Researcher: The target is Immunity protein 50 from Thermoactinomycetaceae: MDYLEMKGLIRSLDYIFDIHFHIDMPYQGLHDPETTPIVDLKGLFLEENRKYEAHIRFIGVGGFYINGFWHGNSPTLDLIDRGEEGWEQRYELDDVEGDIQLYCDKVEVISVKESEILIEKGIIDTKQ

The starting nanobody, numbered sequentially, is: QVQLVESGGGLVQPGGSLRLSCAASGFTDPGVAMGWFRQDPGKEREFVAALSFITDRPAYADSVKGRFTISRDNAKNTLYLQMNNPKPEDTAVYYCARATSRGRMDRPEYYDYWGQGTQVTVSS

Modeller: All structures and outcomes here are computed predictions, with no lab measurement behind them.

Researcher: What does changing the nanobody's threonine 55 to serine and glycine 103 to arginine do to binding?

Modeller: It weakens predicted binding sharply. Thr55, in CDR2, rests against the target's Phe45 and Tyr52 and hydrogen-bonds to Glu47, while Gly103, in CDR3, grazes Glu48. Serine drops a methyl group and arginine adds bulk and charge. The mutant cannot be placed reliably, and either mutation could be responsible.

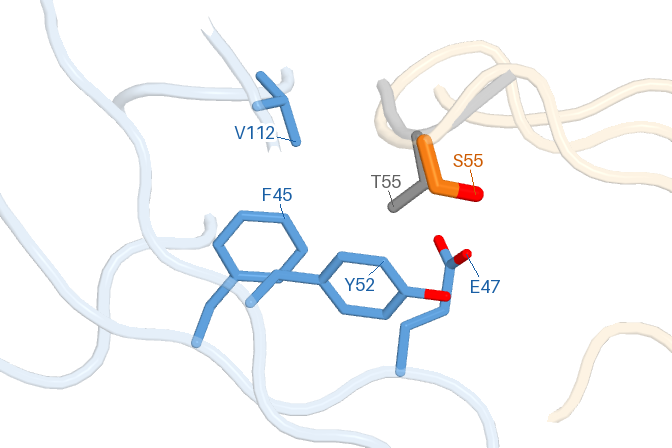
Threonine 55 to serine, overlaid on the parent's pose near target Phe45, Glu47 and Tyr52, with the old side chain gray, the new orange and target residues blue. Throughout, dashed lines are the polar contacts of just the one model drawn; the discussion ignores those that don't recur across predictions.

Researcher: Would swapping in threonine 55 to tyrosine and arginine 102 to phenylalanine improve our hit?

Modeller: No, a large predicted setback, with no dependable pose. Arg102, in CDR3, forms a salt bridge with the target's Asp14 and a hydrogen bond to its Ser12 backbone. Phenylalanine's side chain can make neither, and tyrosine may crowd Thr55's site.

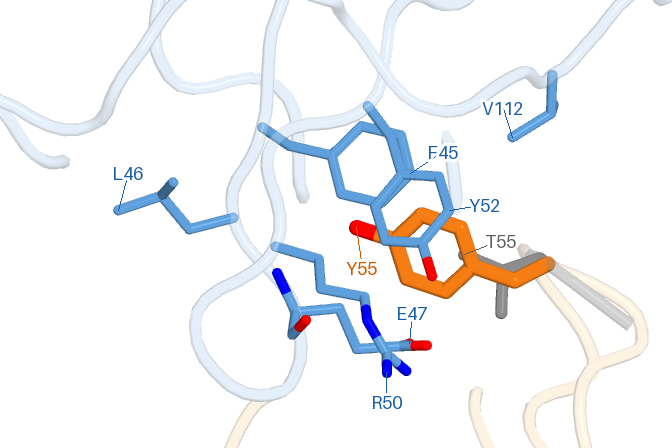
Threonine 55 to tyrosine, overlaid on the parent's pose near target Phe45, Glu47 and Tyr52.

Researcher: Would a mutant with threonine 28 to asparagine and valine 32 to isoleucine outcompete the parent sequence?

Modeller: No, it would be expected to lose badly. In CDR1, Thr28 only brushes the target's Leu4, while Val32 lies against Gly8 in a helix. Isoleucine may be too big there, but the mutant's placement is uncertain and the mutations cannot be separated.

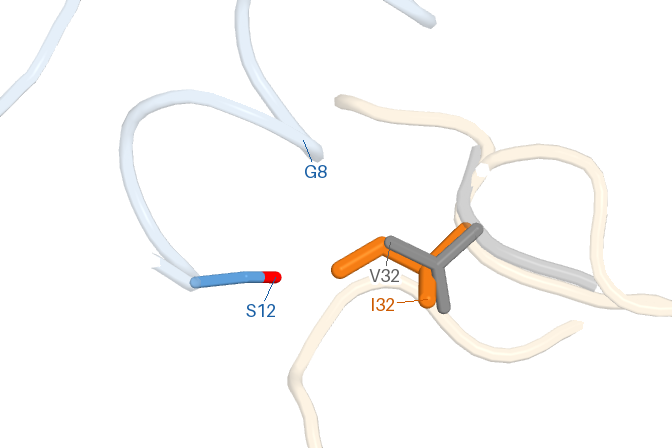
Valine 32 to isoleucine, beside target Gly8 and Ser12.

Researcher: Does isoleucine 54 to leucine with tyrosine 110 to aspartate outperform the parent sequence?

Modeller: Yes, it outperforms in the prediction and becomes the parent sequence. Leu54, in CDR2, keeps isoleucine's hydrophobic contact with the target's Leu9 and Phe45. Position 110, in CDR3, has no consistent target contact either way. The nanobody's Met105 gains contact with target Glu47, while its Gly31 loses a backbone hydrogen bond to Leu4. None of this shows which mutation helps.

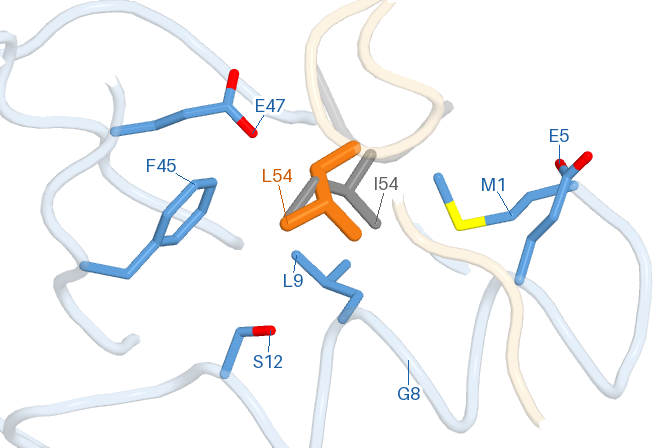
Isoleucine 54 to leucine, beside target Leu9 and Phe45.

Researcher: What does phenylalanine 53 to isoleucine do?

Modeller: It weakens predicted binding. Phe53, in CDR2, lightly touches the target's Met1 and Glu5, and isoleucine settles against Glu5. Contact with target Gly8 passes from the nanobody's Val32 to its Pro30, so the ring may help position CDR1.

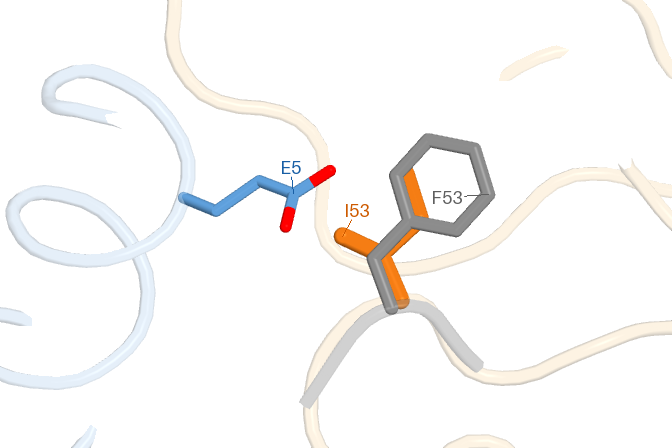
Phenylalanine 53 to isoleucine, beside target Glu5.

Researcher: Would aspartate 29 to arginine with threonine 55 to aspartate improve our hit?

Modeller: No, the model predicts a severe setback and finds no trustworthy pose. Asp29, in CDR1, only skims the target's Leu4. Aspartate at 55 would put negative charge beside the target's Glu47, a plausible repulsion, though the charge reversal at 29 may also matter.

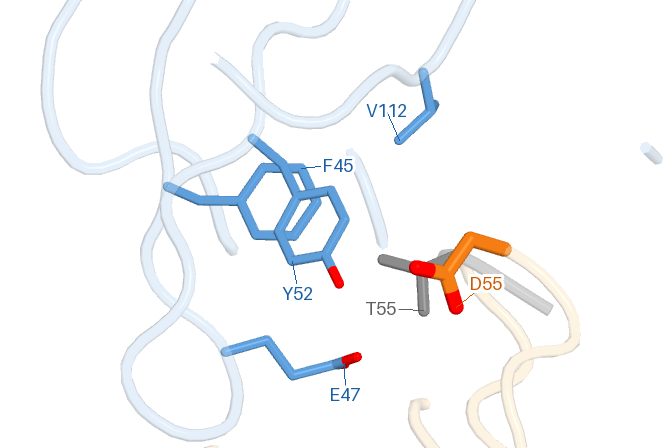
Threonine 55 to aspartate, overlaid on the parent's pose near target Phe45, Glu47 and Tyr52.

Researcher: Would valine 32 to histidine outcompete the parent sequence?

Modeller: No, it would plausibly lose by a wide margin. His32 gains a hydrogen bond to the target's Glu47 but gives up Gly8, which the nanobody's Pro30 now touches. A compact fit against the helix seems worth more than the new bond.

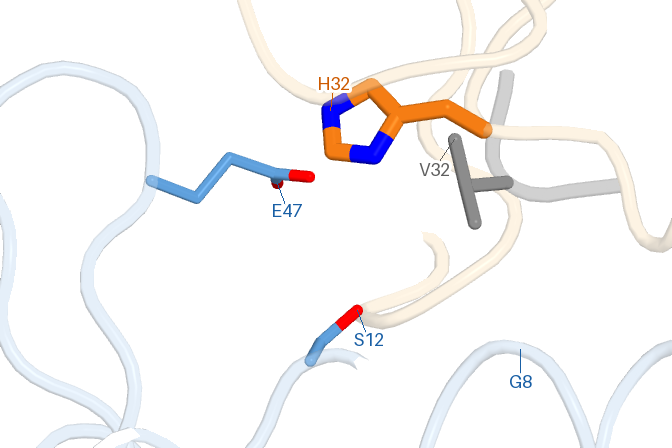
Valine 32 to histidine, near target Gly8, Ser12 and Glu47.

Researcher: Does glycine 103 to lysine outperform the parent sequence?

Modeller: No, it is predicted to underperform badly. Like glycine, lysine only grazes the target's Glu48, and the neighbouring Arg102 even gains contact with target Leu46. The contacts don't explain the loss; perhaps CDR3 needs glycine's backbone freedom.

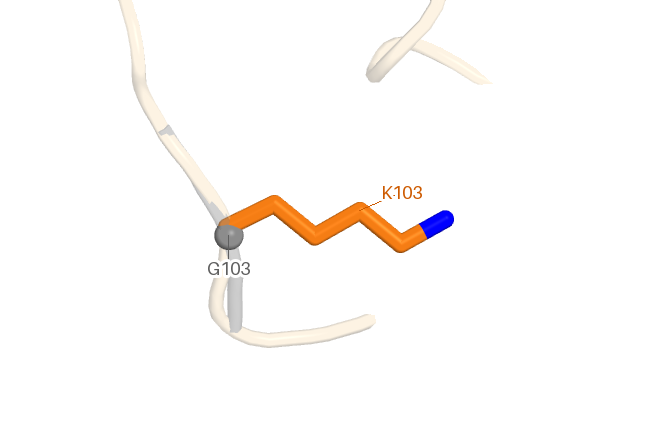
Glycine 103 to lysine, with no target residue close enough to draw.

Researcher: What does methionine 105 to valine do to binding?

Modeller: It lowers the expected strength. Met105, in CDR3, lies along the target's Glu47 and Glu48. Valine keeps the Glu48 contact and the backbone hydrogen bond to it, but loses Glu47, probably because it is too short.

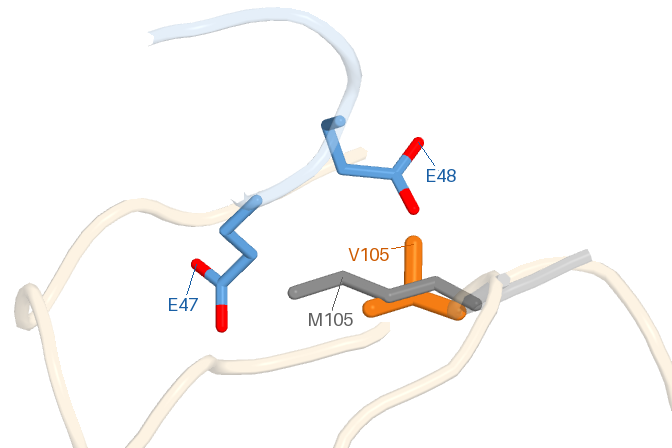
Methionine 105 to valine, beside target Glu47 and Glu48.

Researcher: Would swapping in arginine 102 to lysine improve our hit?

Modeller: No, the prediction is a lateral change, so arginine stays. Lysine preserves the salt bridge to the target's Asp14, the contact with Ser12 and the hydrogen bond to the Leu46 backbone, losing only the bond to Ser12's backbone. A long, positive side chain appears to be enough.

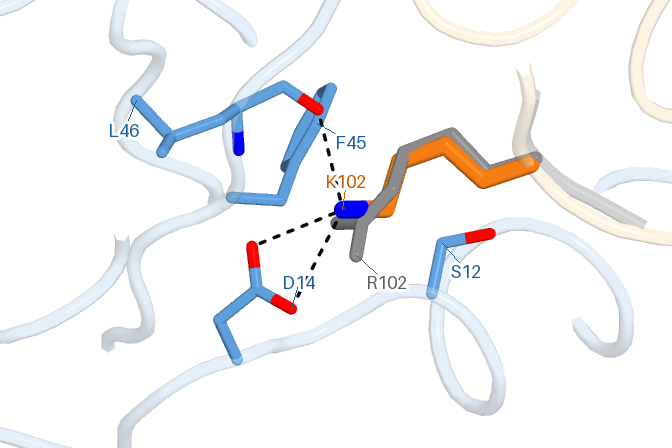
Arginine 102 to lysine, among target Ser12, Asp14, Phe45 and Leu46.

Researcher: Would glycine 31 to leucine outcompete the parent sequence?

Modeller: Yes, the prediction says it would, and it joins the parent sequence. Gly31, in CDR1, makes only glancing contact with the target's Leu4 and Glu5. Leucine nestles against both, and the backbone hydrogen bond to Leu4 returns. It probably covers helix surface that glycine leaves bare.

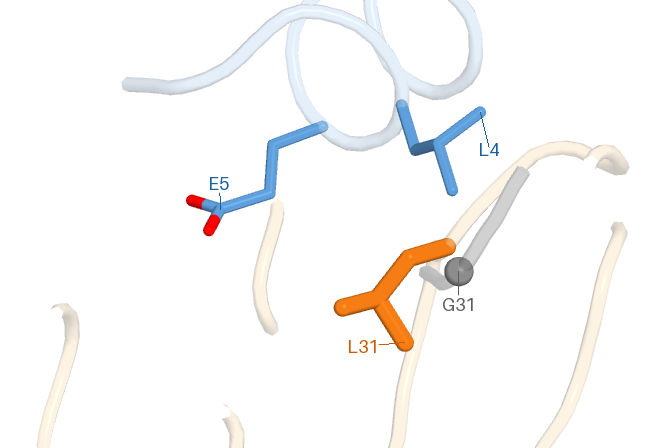
Glycine 31 to leucine, beside target Leu4 and Glu5.

Researcher: Does leucine 31 to histidine with leucine 54 to glutamine outperform the parent sequence?

Modeller: No, it falls far behind in the prediction, without a reliable pose. Leu31 covers the target's Leu4 and Glu5, and Leu54 its Leu9 and Phase-free hydrophobic partner Phe45. Both replacements are more polar and probably suit these surfaces poorly, though their effects cannot be separated.

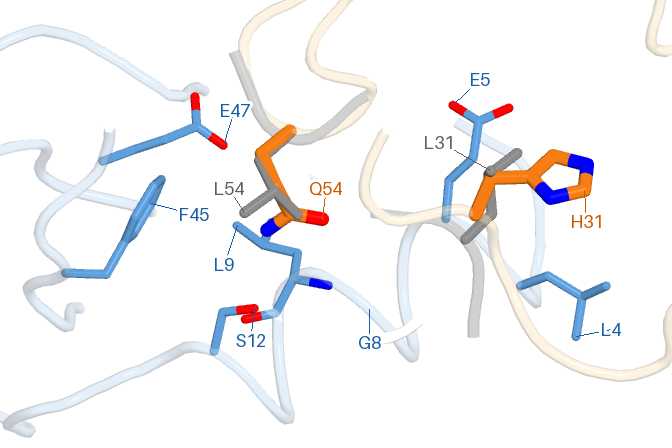
Leucine 31 to histidine and leucine 54 to glutamine, overlaid on the parent's pose near target Leu4, Glu5, Leu9 and Phe45.

Researcher: What does proline 30 to isoleucine do?

Modeller: It greatly weakens predicted binding. Isoleucine keeps proline's contacts with the target's Lys7 and Arg11 and adds Gly8. However, the nanobody's Leu31 loses its packing against Leu4, Val32 leaves Gly8, and Met105 leaves Glu47. Proline's rigidity may hold CDR1 in shape.

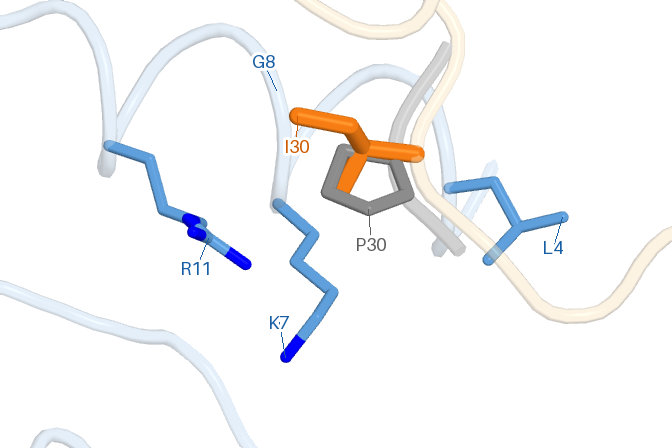
Proline 30 to isoleucine, near target Lys7, Gly8 and Arg11.

Researcher: Would phenylalanine 53 to tyrosine improve our hit?

Modeller: No, it is a sideways move in the prediction, and phenylalanine stays. Both rings lie against the target's Glu5, and the hydroxyl finds no new partner. Given the isoleucine result, the aromatic ring seems to be what counts.

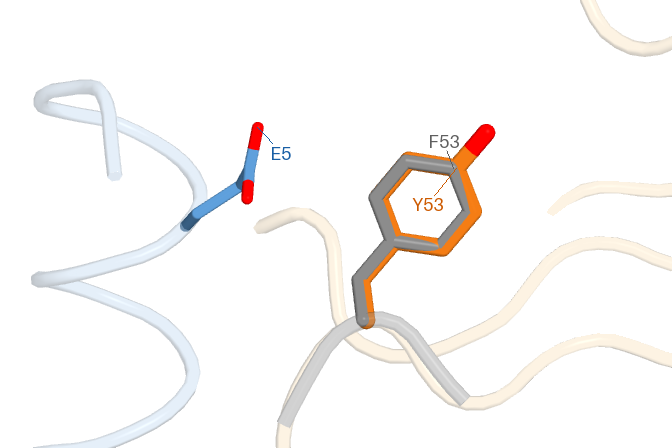
Phenylalanine 53 to tyrosine, beside target Glu5.

Researcher: Would leucine 54 to glycine with arginine 98 to threonine outcompete the parent sequence?

Modeller: No, it is expected to lose heavily, and its pose is unresolved. Glycine removes the side chain covering the target's Leu9 and Phe45. Arg98, in CDR3, only brushes target Leu4, but could support the loop, so the cause stays open.

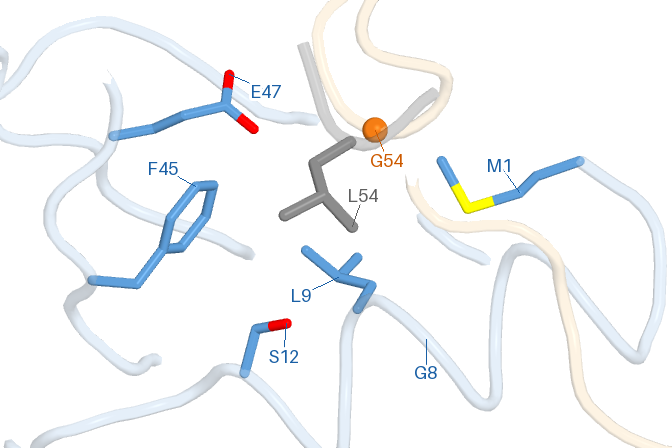
Leucine 54 to glycine, overlaid on the parent's pose near target Leu9 and Phe45.

Researcher: Does threonine 28 to glycine with threonine 55 to tyrosine outperform the parent sequence?

Modeller: No, it is predicted to do far worse and has no convincing placement. Thr28 hardly meets the target's Leu4, whereas Thr55 engages Phe45, Tyr52 and Glu47. Every mutant altering Thr55 fares badly, which suggests a close fit, but each carries another mutation.

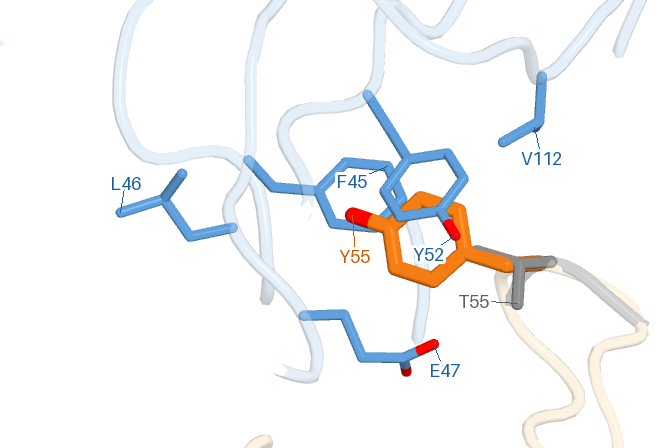
Threonine 55 to tyrosine, overlaid on the parent's pose near target Phe45, Glu47 and Tyr52.

Researcher: What does threonine 28 to serine with leucine 54 to phenylalanine do?

Modeller: It weakens modelled binding. Serine skims the target's Leu4 as threonine does. Phe54 keeps target Leu9 and Phe45 and reaches Gly8 and Ser12, but the nanobody's Val32 loses Gly8. The ring may crowd it out, though serine's part is unknown.

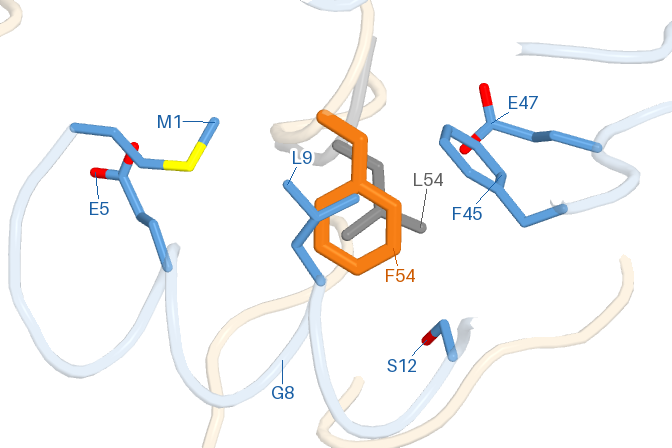
Leucine 54 to phenylalanine, among target Gly8, Leu9, Ser12 and Phe45.

Researcher: Which design is best overall?

Modeller: The one carrying glycine 31 to leucine, isoleucine 54 to leucine and tyrosine 110 to aspartate. Its predicted binding is far better than the start's, with a confidently modelled interface: QVQLVESGGGLVQPGGSLRLSCAASGFTDPLVAMGWFRQDPGKEREFVAALSFLTDRPAYADSVKGRFTISRDNAKNTLYLQMNNPKPEDTAVYYCARATSRGRMDRPEDYDYWGQGTQVTVSS

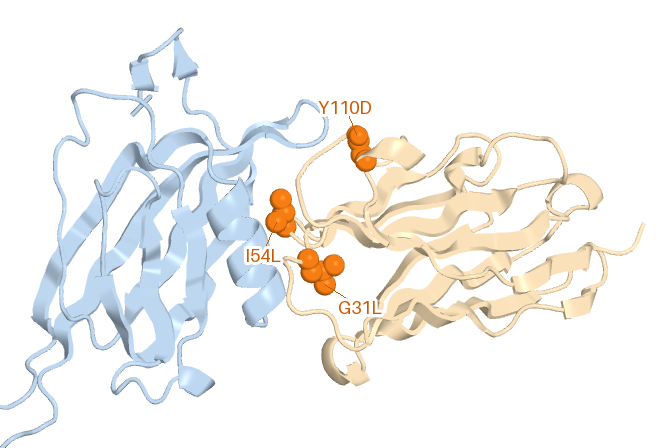
The final complex, with the target pale blue, the nanobody pale orange and the changed side chains as orange spheres.

Researcher: What does this target want from a binder?

Modeller: Along the target's helix, the predictions favor rigid Pro30 against Lys7 and Arg11, leucine at 31 over Leu4 and Glu5, compact Val32 on Gly8, and an aromatic ring at 53 beside Glu5, which also forms a salt bridge with the framework's Arg72.

They favor a medium-sized hydrophobe at 54 for the target's Leu9 and Phe45, and keeping Thr55, which joins the nanobody's Ser52 in hydrogen-bonding to Glu47. In CDR3, they favor arginine or lysine at 102 for the target's Asp14, glycine at 103, and methionine's reach at 105 across Glu47 and Glu48.

They argue against extra bulk at 32, a long positive side chain at 103 and, less certainly, polar, tiny or oversized residues at 54. A new contact tends not to pay when it displaces existing packing against the helix.